Editing a minibinder against Cullin-associated and neddylation-dissociated protein 1

The surface covered by this binder was a stretch of helices and the adjoining C-terminal tail of the target sequence, with a mix of nonpolar and charged side chains. The target was Cullin-associated and neddylation-dissociated protein 1 from Neoptera, possibly just one domain of it. All structures and effects on binding described here were predicted by computation, and none was measured at the bench.

Target sequence: MFQGYPRELLPVTVPGIPSMHICLDFIPELMSQPSIEKQVFAVDLTSYLALRYTVPKSLSVARLAVNTLATLLGVLPSVSRAQLFTPVLSSLVRICRAFPPLVDDTVQLLLQLGRMCEAQKSLIGSMPSHADFESDMKLNEMLCDESRRTYIHILKEAVLKVQVY

Starting binder: GYKIVSVDAESERKGDKVVYNAAITVEKDGEESTLYVNVEIPESVNYSPTTAQLLIAKKIQGIFDDDDLFDIGRELHSKAREEFNKLN

Co-folded model of the target and the binder:
Amino acid sequence: MFQGYPRELLPVTVPGIPSMHICLDFIPELMSQPSIEKQVFAVDLTSYLALRYTVPKSLSVARLAVNTLATLLGVLPSVSRAQLFTPVLSSLVRICRAFPPLVDDTVQLLLQLGRMCEAQKSLIGSMPSHADFESDMKLNEMLCDESRRTYIHILKEAVLKVQVY
Amino acid sequence: GYKIVSVDAESERKGDKVVYNAAITVEKDGEESTLYVNVEIPESVNYSPTTAQLLIAKKIQGIFDDDDLFDIGRELHSKAREEFNKLN
Repeated sequence: MFQGYPRELLPVTVPGIPSMHICLDFIPELMSQPSIEKQVFAVDLTSYLALRYTVPKSLSVARLAVNTLATLLGVLPSVSRAQLFTPVLSSLVRICRAFPPLVDDTVQLLLQLGRMCEAQKSLIGSMPSHADFESDMKLNEMLCDESRRTYIHILKEAVLKVQVY
Repeated sequence: GYKIVSVDAESERKGDKVVYNAAITVEKDGEESTLYVNVEIPESVNYSPTTAQLLIAKKIQGIFDDDDLFDIGRELHSKAREEFNKLN
């Protein structure tokens, strides 16, 4: 289906090919597979489909994507967590842009991700020096910085749409 | 920017609305000051901890830079979650 397809082409593929909405039918299966690469691809594809096809099915699939990420956040070890979440942060921006009702769950996800990155930083800093720990520290710091920027990006777009009472 | 000293929030149900009162205490150049912000959220709105956070952020976004907004937002969301749990 999309095996081996470069994710970097999705921004031109989804708008450029007719009837790409049929891909929504394959997202749940792709996201259920125990492959970080496939899960990243599924979330990213969902984000572009959400922008092009603003329909109830796209919302349902996008909600599934956010909920799946929240579940995976609670179970993935730190390296796998960074491999999944770092590339999907921009996808979350697009999802929230397409579907403002998903902002609440996405903000909660990003804040929890930030808390876990802070906790991991303390754990790594208390361990003896080791090459694997240095690589994990870099991945964790990148994820922490990127999640902070992503949260602010989503917040600013959402604030423009919120009604002040 | 500012050093965020504390963020406190409380909510109360008044008729068909939930009122959030936030007190954001900051320090700059050795001087502390407290910004008081309130928002009212009709009960008919699908309330979440983030709803209060977004409404307050809209009122303060012109005062604080992005790093300050992140720090305030994280503390405010934590307080809003606590208040949401009390209401449910």

The binder had 88 residues, so every residue numbered above 100 below belongs to the target. It met the target mainly through two helices, the first running past Leu155 and Val162 and the second past Leu111, Arg148 and Ile152. A script chose the edits, always applying them to the best design so far.

The first design put valine in place of Pro42 and tyrosine in place of Asp67, and the calculation disfavored it against the start. Pro42, on the third strand, had rested against the target's Tyr165, while Asp67, on the second helix, had formed a salt bridge with Arg148. The variant could not be placed reliably. Losing the charge pair may have hurt, but the two edits were not separated.

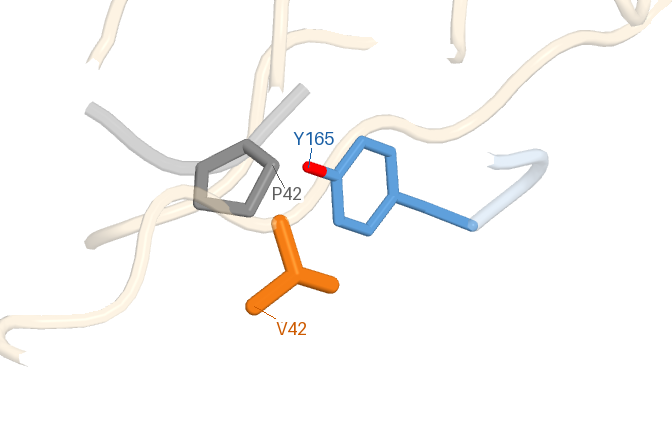
Valine (orange) in place of Pro42 (gray), overlaid on the earlier pose beside the target's Tyr165 (blue). Dashes in these pictures mark polar contacts in a single prediction; the text follows the consensus of the predictions, so the two can differ.

Aspartate in place of Gly62, together with valine in place of Phe70, was disfavored too. Gly62, on the first helix, had made no lasting target contact, whereas the Phe70 ring, on the second, had lain against Arg148, Tyr151 and Ile152. No dependable binding arrangement emerged. Valine was plausibly too small to span those residues, though the added charge could also have contributed.

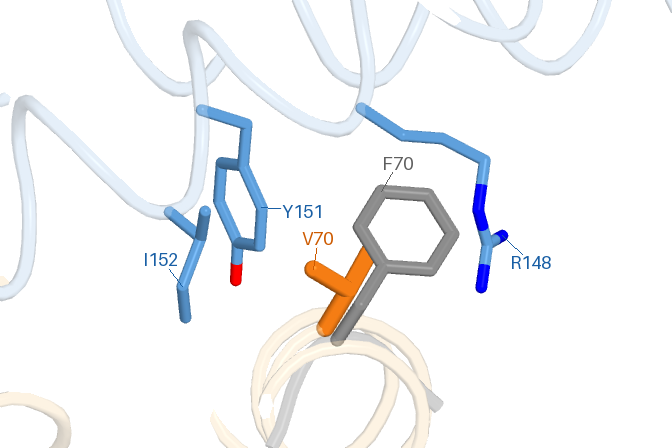
Valine in place of Phe70, with the target's Arg148, Tyr151 and Ile152.

With leucine in place of Val5 and methionine in place of Gln61, the next design was strongly favored and became the best design so far. Position 5, on the first strand, had no steady contact either way. Gln61, on the first helix, had only grazed Val159, but methionine settled against Leu155, Lys156 and Val159. That flexible, nonpolar side chain seemed the likelier source of the gain, which came even though Leu54 lost Leu155 and Lys58 lost its hydrogen bond to the Val162 backbone. Both edits were carried forward.

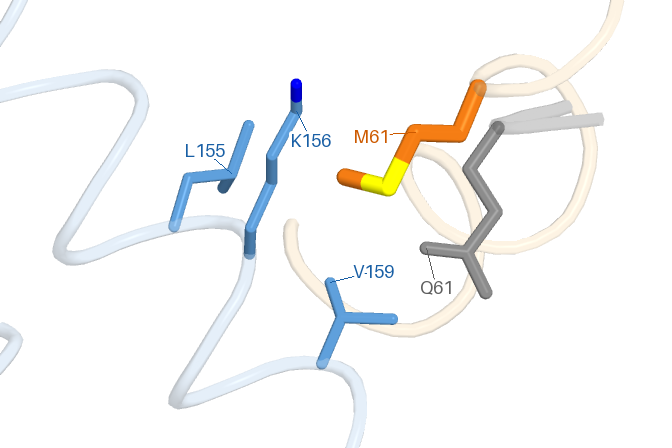
Methionine in place of Gln61, with the target's Leu155, Lys156 and Val159.

Next came phenylalanine in place of Val45 and leucine in place of Arg81, a pair the calculation strongly disfavored. Val45, in a loop, had touched Val164 in the target's tail. Arg81, on the second helix, had paired with Asp104 and leaned on Gln108. Leucine cannot make that salt bridge, and phenylalanine might have crowded the tail, but without a trustworthy model of the complex both explanations remained guesses.

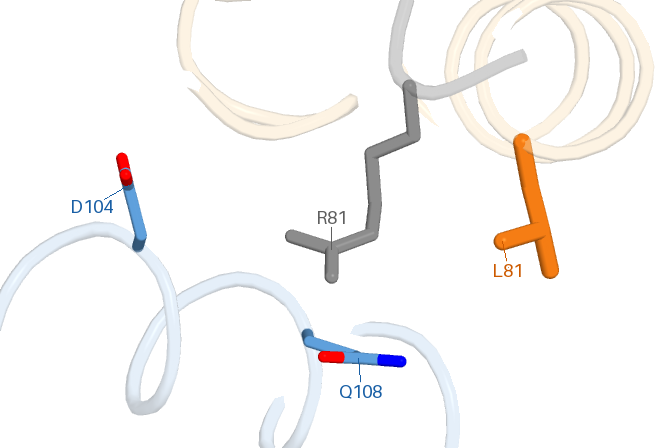
Leucine in place of Arg81, with the target's Asp104 and Gln108.

Glutamate in place of Ala57, on its own, was heavily disfavored. This first-helix alanine had sat against Leu155, whereas glutamate only brushed Val107 and the whole binder shifted. The hydrogen bonds from Thr50 to Asp104 and from Gln53 to Tyr151 disappeared, and although some new packing formed, Arg74 ended up near the target's similarly charged Arg115. The site apparently could not accommodate a longer, charged side chain against the leucine.

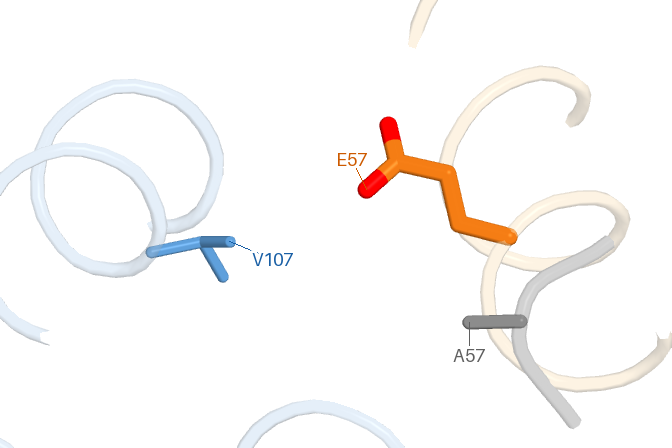
Glutamate in place of Ala57 near the target's Val107, with the old binder overlaid on the new pose.

Another single edit, isoleucine in place of Phe70, was also disfavored by a wide margin. Isoleucine still reached Arg148, Tyr151 and Ile152, but not Leu111, which phenylalanine touched in the best design so far. Being hydrophobic was evidently not enough here, and the broad, flat ring probably mattered because it bridged two parts of the target surface.

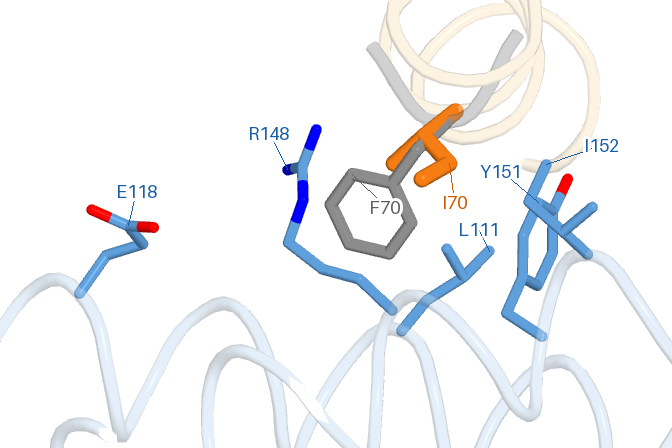
Isoleucine in place of Phe70, among the target's Leu111, Glu118, Arg148, Tyr151 and Ile152.

Phenylalanine in place of Leu54 was then combined with leucine in place of Gly73, and the calculation strongly disfavored the result. On the first helix, the new ring added Val103 and Leu155 but gave up Val162. On the second, leucine pressed against Tyr151 and Leu155 where glycine had made little contact. Meanwhile Met61 lost Leu155, His77 lost Gln108 and Arg81 lost its salt bridge to Asp104, suggesting that the extra bulk displaced more useful interactions.

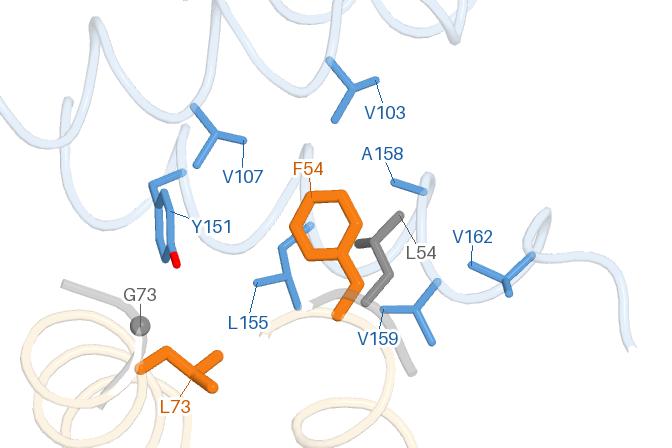
Phenylalanine in place of Leu54 and leucine in place of Gly73, with target residues including Val103, Tyr151, Leu155 and Val162.

A design with arginine in place of both Pro49 and Phe70 was sharply disfavored. Pro49, at the start of the first helix, had only skimmed Asp104, while Phe70 had been surrounded by target side chains. The variant's position was uncertain. Trading the ring for a positive charge beside Arg148 was a plausible cause, although removing the proline could have mattered too.

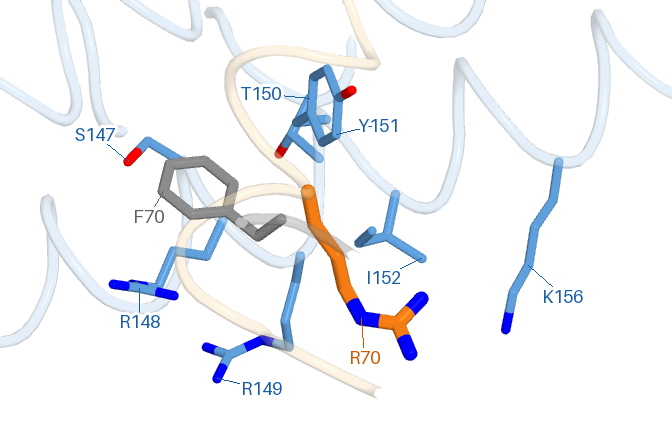
Arginine in place of Phe70, overlaid on the earlier pose near target residues including Arg148, Tyr151 and Ile152.

Isoleucine in place of Lys58 was strongly disfavored by the calculation. Lysine, on the first helix, had lain along Val159, and this edit alone left the binder without a reliable placement. That modest contact did not explain so large an effect. Lysine's reach, flexibility or charged tip may have suited the spot where the target's helix gave way to its tail.

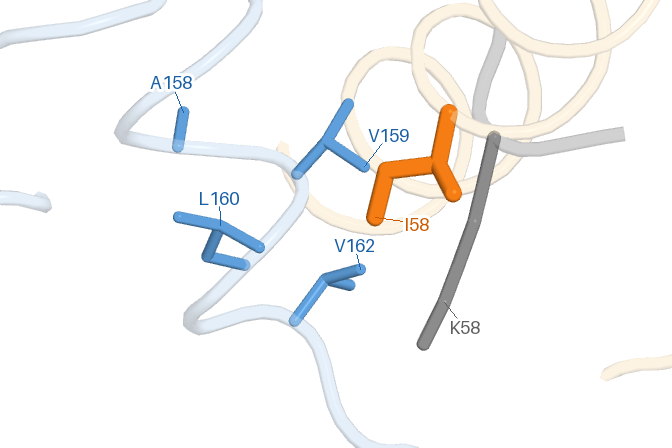
Isoleucine in place of Lys58, overlaid on the earlier pose with the target's Ala158, Val159, Leu160 and Val162.

Leucine in place of Lys58, with alanine in place of Leu69, was likewise heavily disfavored. Leu69, on the second helix, had made only glancing contact with Tyr151 and Ile152, and again no convincing complex was predicted. Leucine suits helices better than isoleucine does, so the two designs together hinted that losing lysine was the problem, although the alanine clouded the comparison.

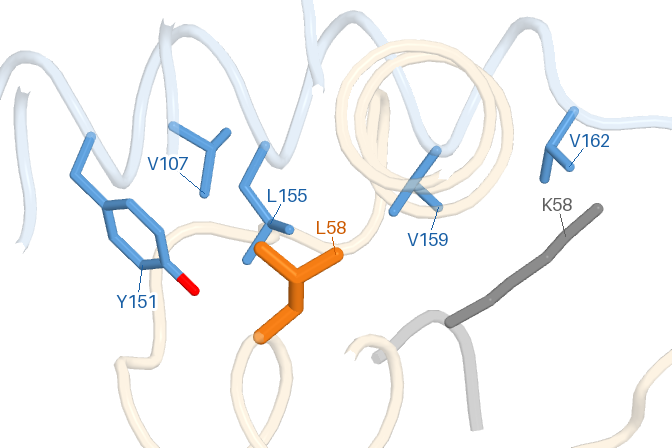
Leucine in place of Lys58, overlaid on the earlier pose with target residues including Leu155, Val159 and Val162.

Serine in place of Ala80 was favored, and it joined the best design so far. Neither side chain at this second-helix position held a contact with the target, and the only addition was Pro49 resting against Asp104. A subtle adjustment of the binder was possible, but the contacts offered no clear explanation.

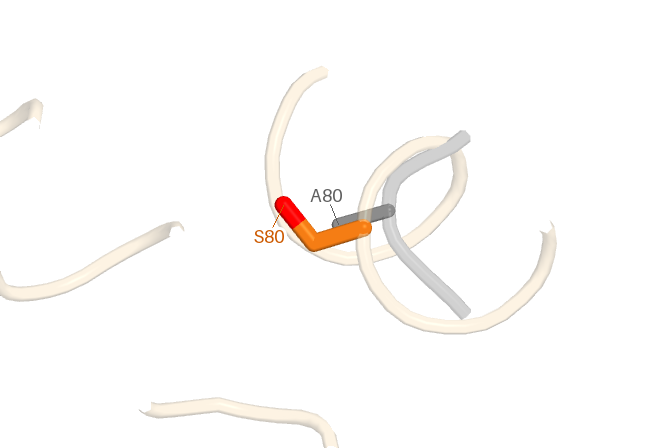
Serine in place of Ala80, with no target residue near enough to be drawn.

The following design had proline in place of Tyr47 and glutamate in place of Gln53, and the calculation favored it, so both edits were kept. Loop position 47 had no steady target contact before or after. On the first helix, glutamate gave up glutamine's hydrogen bond to Tyr151 and sat near the negative Asp104, ordinarily a cost. Elsewhere Pro49 lost Asp104, but Ile41 gained Tyr165 and Lys58 formed a hydrogen bond to the Val159 backbone. Proline may have stiffened the loop helpfully, though neither edit was tested alone.

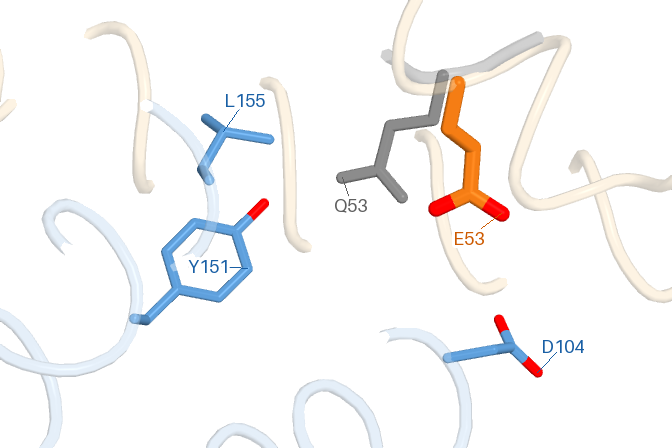
Glutamate in place of Gln53, with the target's Asp104, Tyr151 and Leu155.

Putting leucine in place of Met61 and valine in place of Leu76 gave a strongly disfavored design. Leucine kept Lys156 but missed Leu155 and Val159, while position 76, on the second helix, stayed out of steady contact. New hydrogen bonds appeared at Glu53 and Lys58, yet Ile41 lost Tyr165 and Arg74 lost Leu111. This fitted a need for methionine's longer nonpolar reach, although valine might also have weakened its own helix.

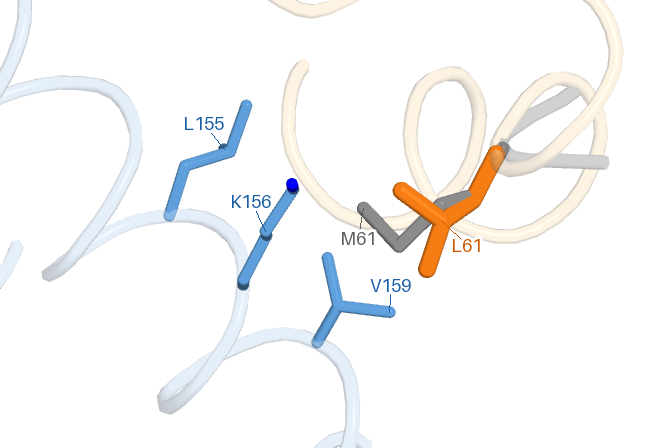
Leucine in place of Met61, with the target's Leu155, Lys156 and Val159.

Glutamine in place of Asp67, alongside methionine in place of Leu69, was disfavored. Glutamine still met Arg148, through packing and a hydrogen bond, but the salt bridge was gone, as was the one from Asp71. Methionine touched the target only lightly, and Met61 lost Val159. A neutral partner was probably a poorer match for the arginine than an acid.

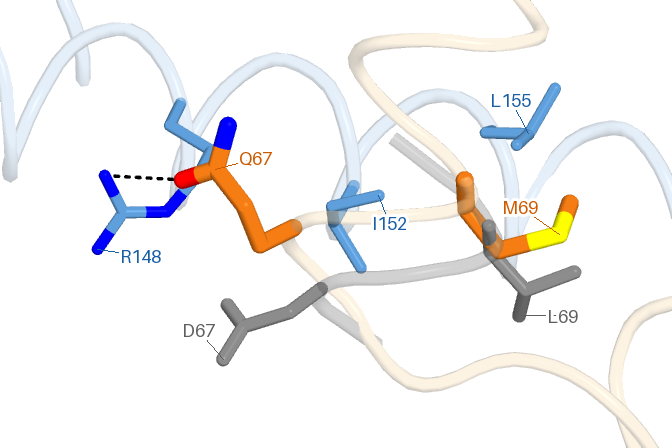
Glutamine in place of Asp67 and methionine in place of Leu69, with the target's Arg148, Ile152 and Leu155.

Valine in place of Thr50 came with arginine in place of Phe70, and the calculation disfavored them strongly. Thr50, on the first helix, had hydrogen bonded to Asp104, which valine, similar in shape but lacking the hydroxyl, cannot do. With the Phe70 ring also gone and no credible bound structure, the cost could not be divided between the edits.

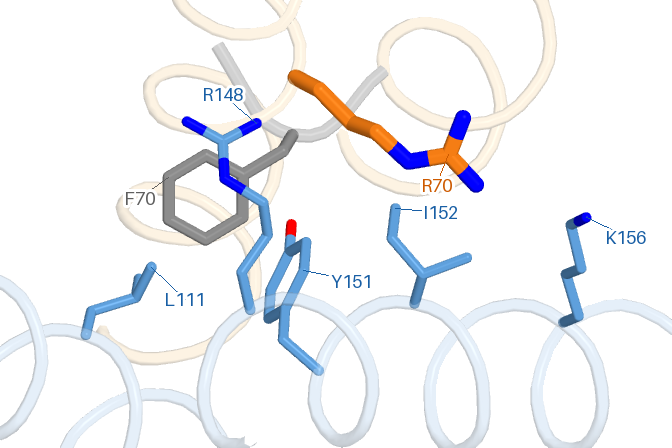
Arginine in place of Phe70, overlaid on the earlier pose with the target's Leu111, Arg148, Tyr151, Ile152 and Lys156.

Lysine in place of Glu53, paired with tryptophan in place of Leu69, was heavily disfavored. Lysine might have been expected to relieve the repulsion from Asp104, but the binder could no longer be positioned with confidence. Tryptophan may have been too large where leucine had just reached Tyr151 and Ile152, so the charge reversal could not be judged separately.

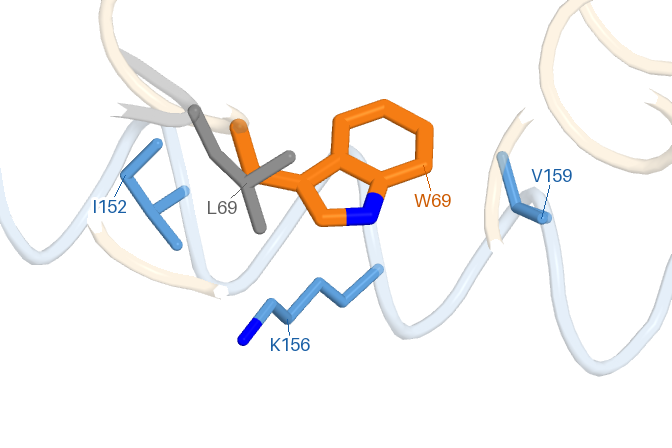
Tryptophan in place of Leu69, with the target's Ile152, Lys156 and Val159.

The best design overall carried leucine in place of Val5, proline in place of Tyr47, glutamate in place of Gln53, methionine in place of Gln61 and serine in place of Ala80. The calculation strongly favored it over the start and predicted its interface with confidence.

Final binder: GYKILSVDAESERKGDKVVYNAAITVEKDGEESTLYVNVEIPESVNPSPTTAELLIAKKIMGIFDDDDLFDIGRELHSKSREEFNKLN

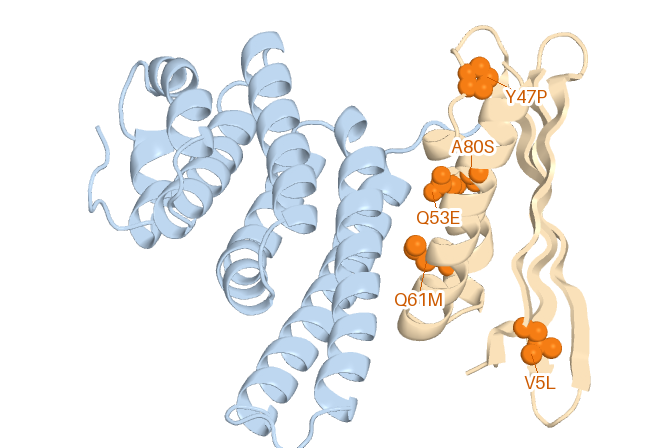
The final complex, with the target pale blue, the binder pale orange and side chains that differ from the start as orange spheres.

Taken together, the predictions favored a closely fitted nonpolar center. That meant an aromatic ring at binder position 70 spanning Leu111, Arg148, Tyr151 and Ile152, a small side chain at 57 against Leu155, and lysine at 58 beside Val159. Single edits supported each of these. Paired edits pointed to a long, flexible nonpolar residue at 61, and the best design also kept Leu54 and Leu55 against Val162, with Ile41, Pro42 and Val45 around Tyr165.

Around that center, the predictions favored keeping complementary polar partners: acids at 67 and 71 for Arg148, and Thr50 and Arg81 for Asp104, again on the evidence of paired edits. The salt bridges from Asp66 to Lys156 and from Arg74 to Glu118 were present but never tested directly. For predicted binding, the changes to avoid were replacing the ring at 70, putting a large charged residue at 57, making 58 purely hydrophobic and, less certainly, neutralizing the salt bridges or adding bulk at 54, 69 and 73.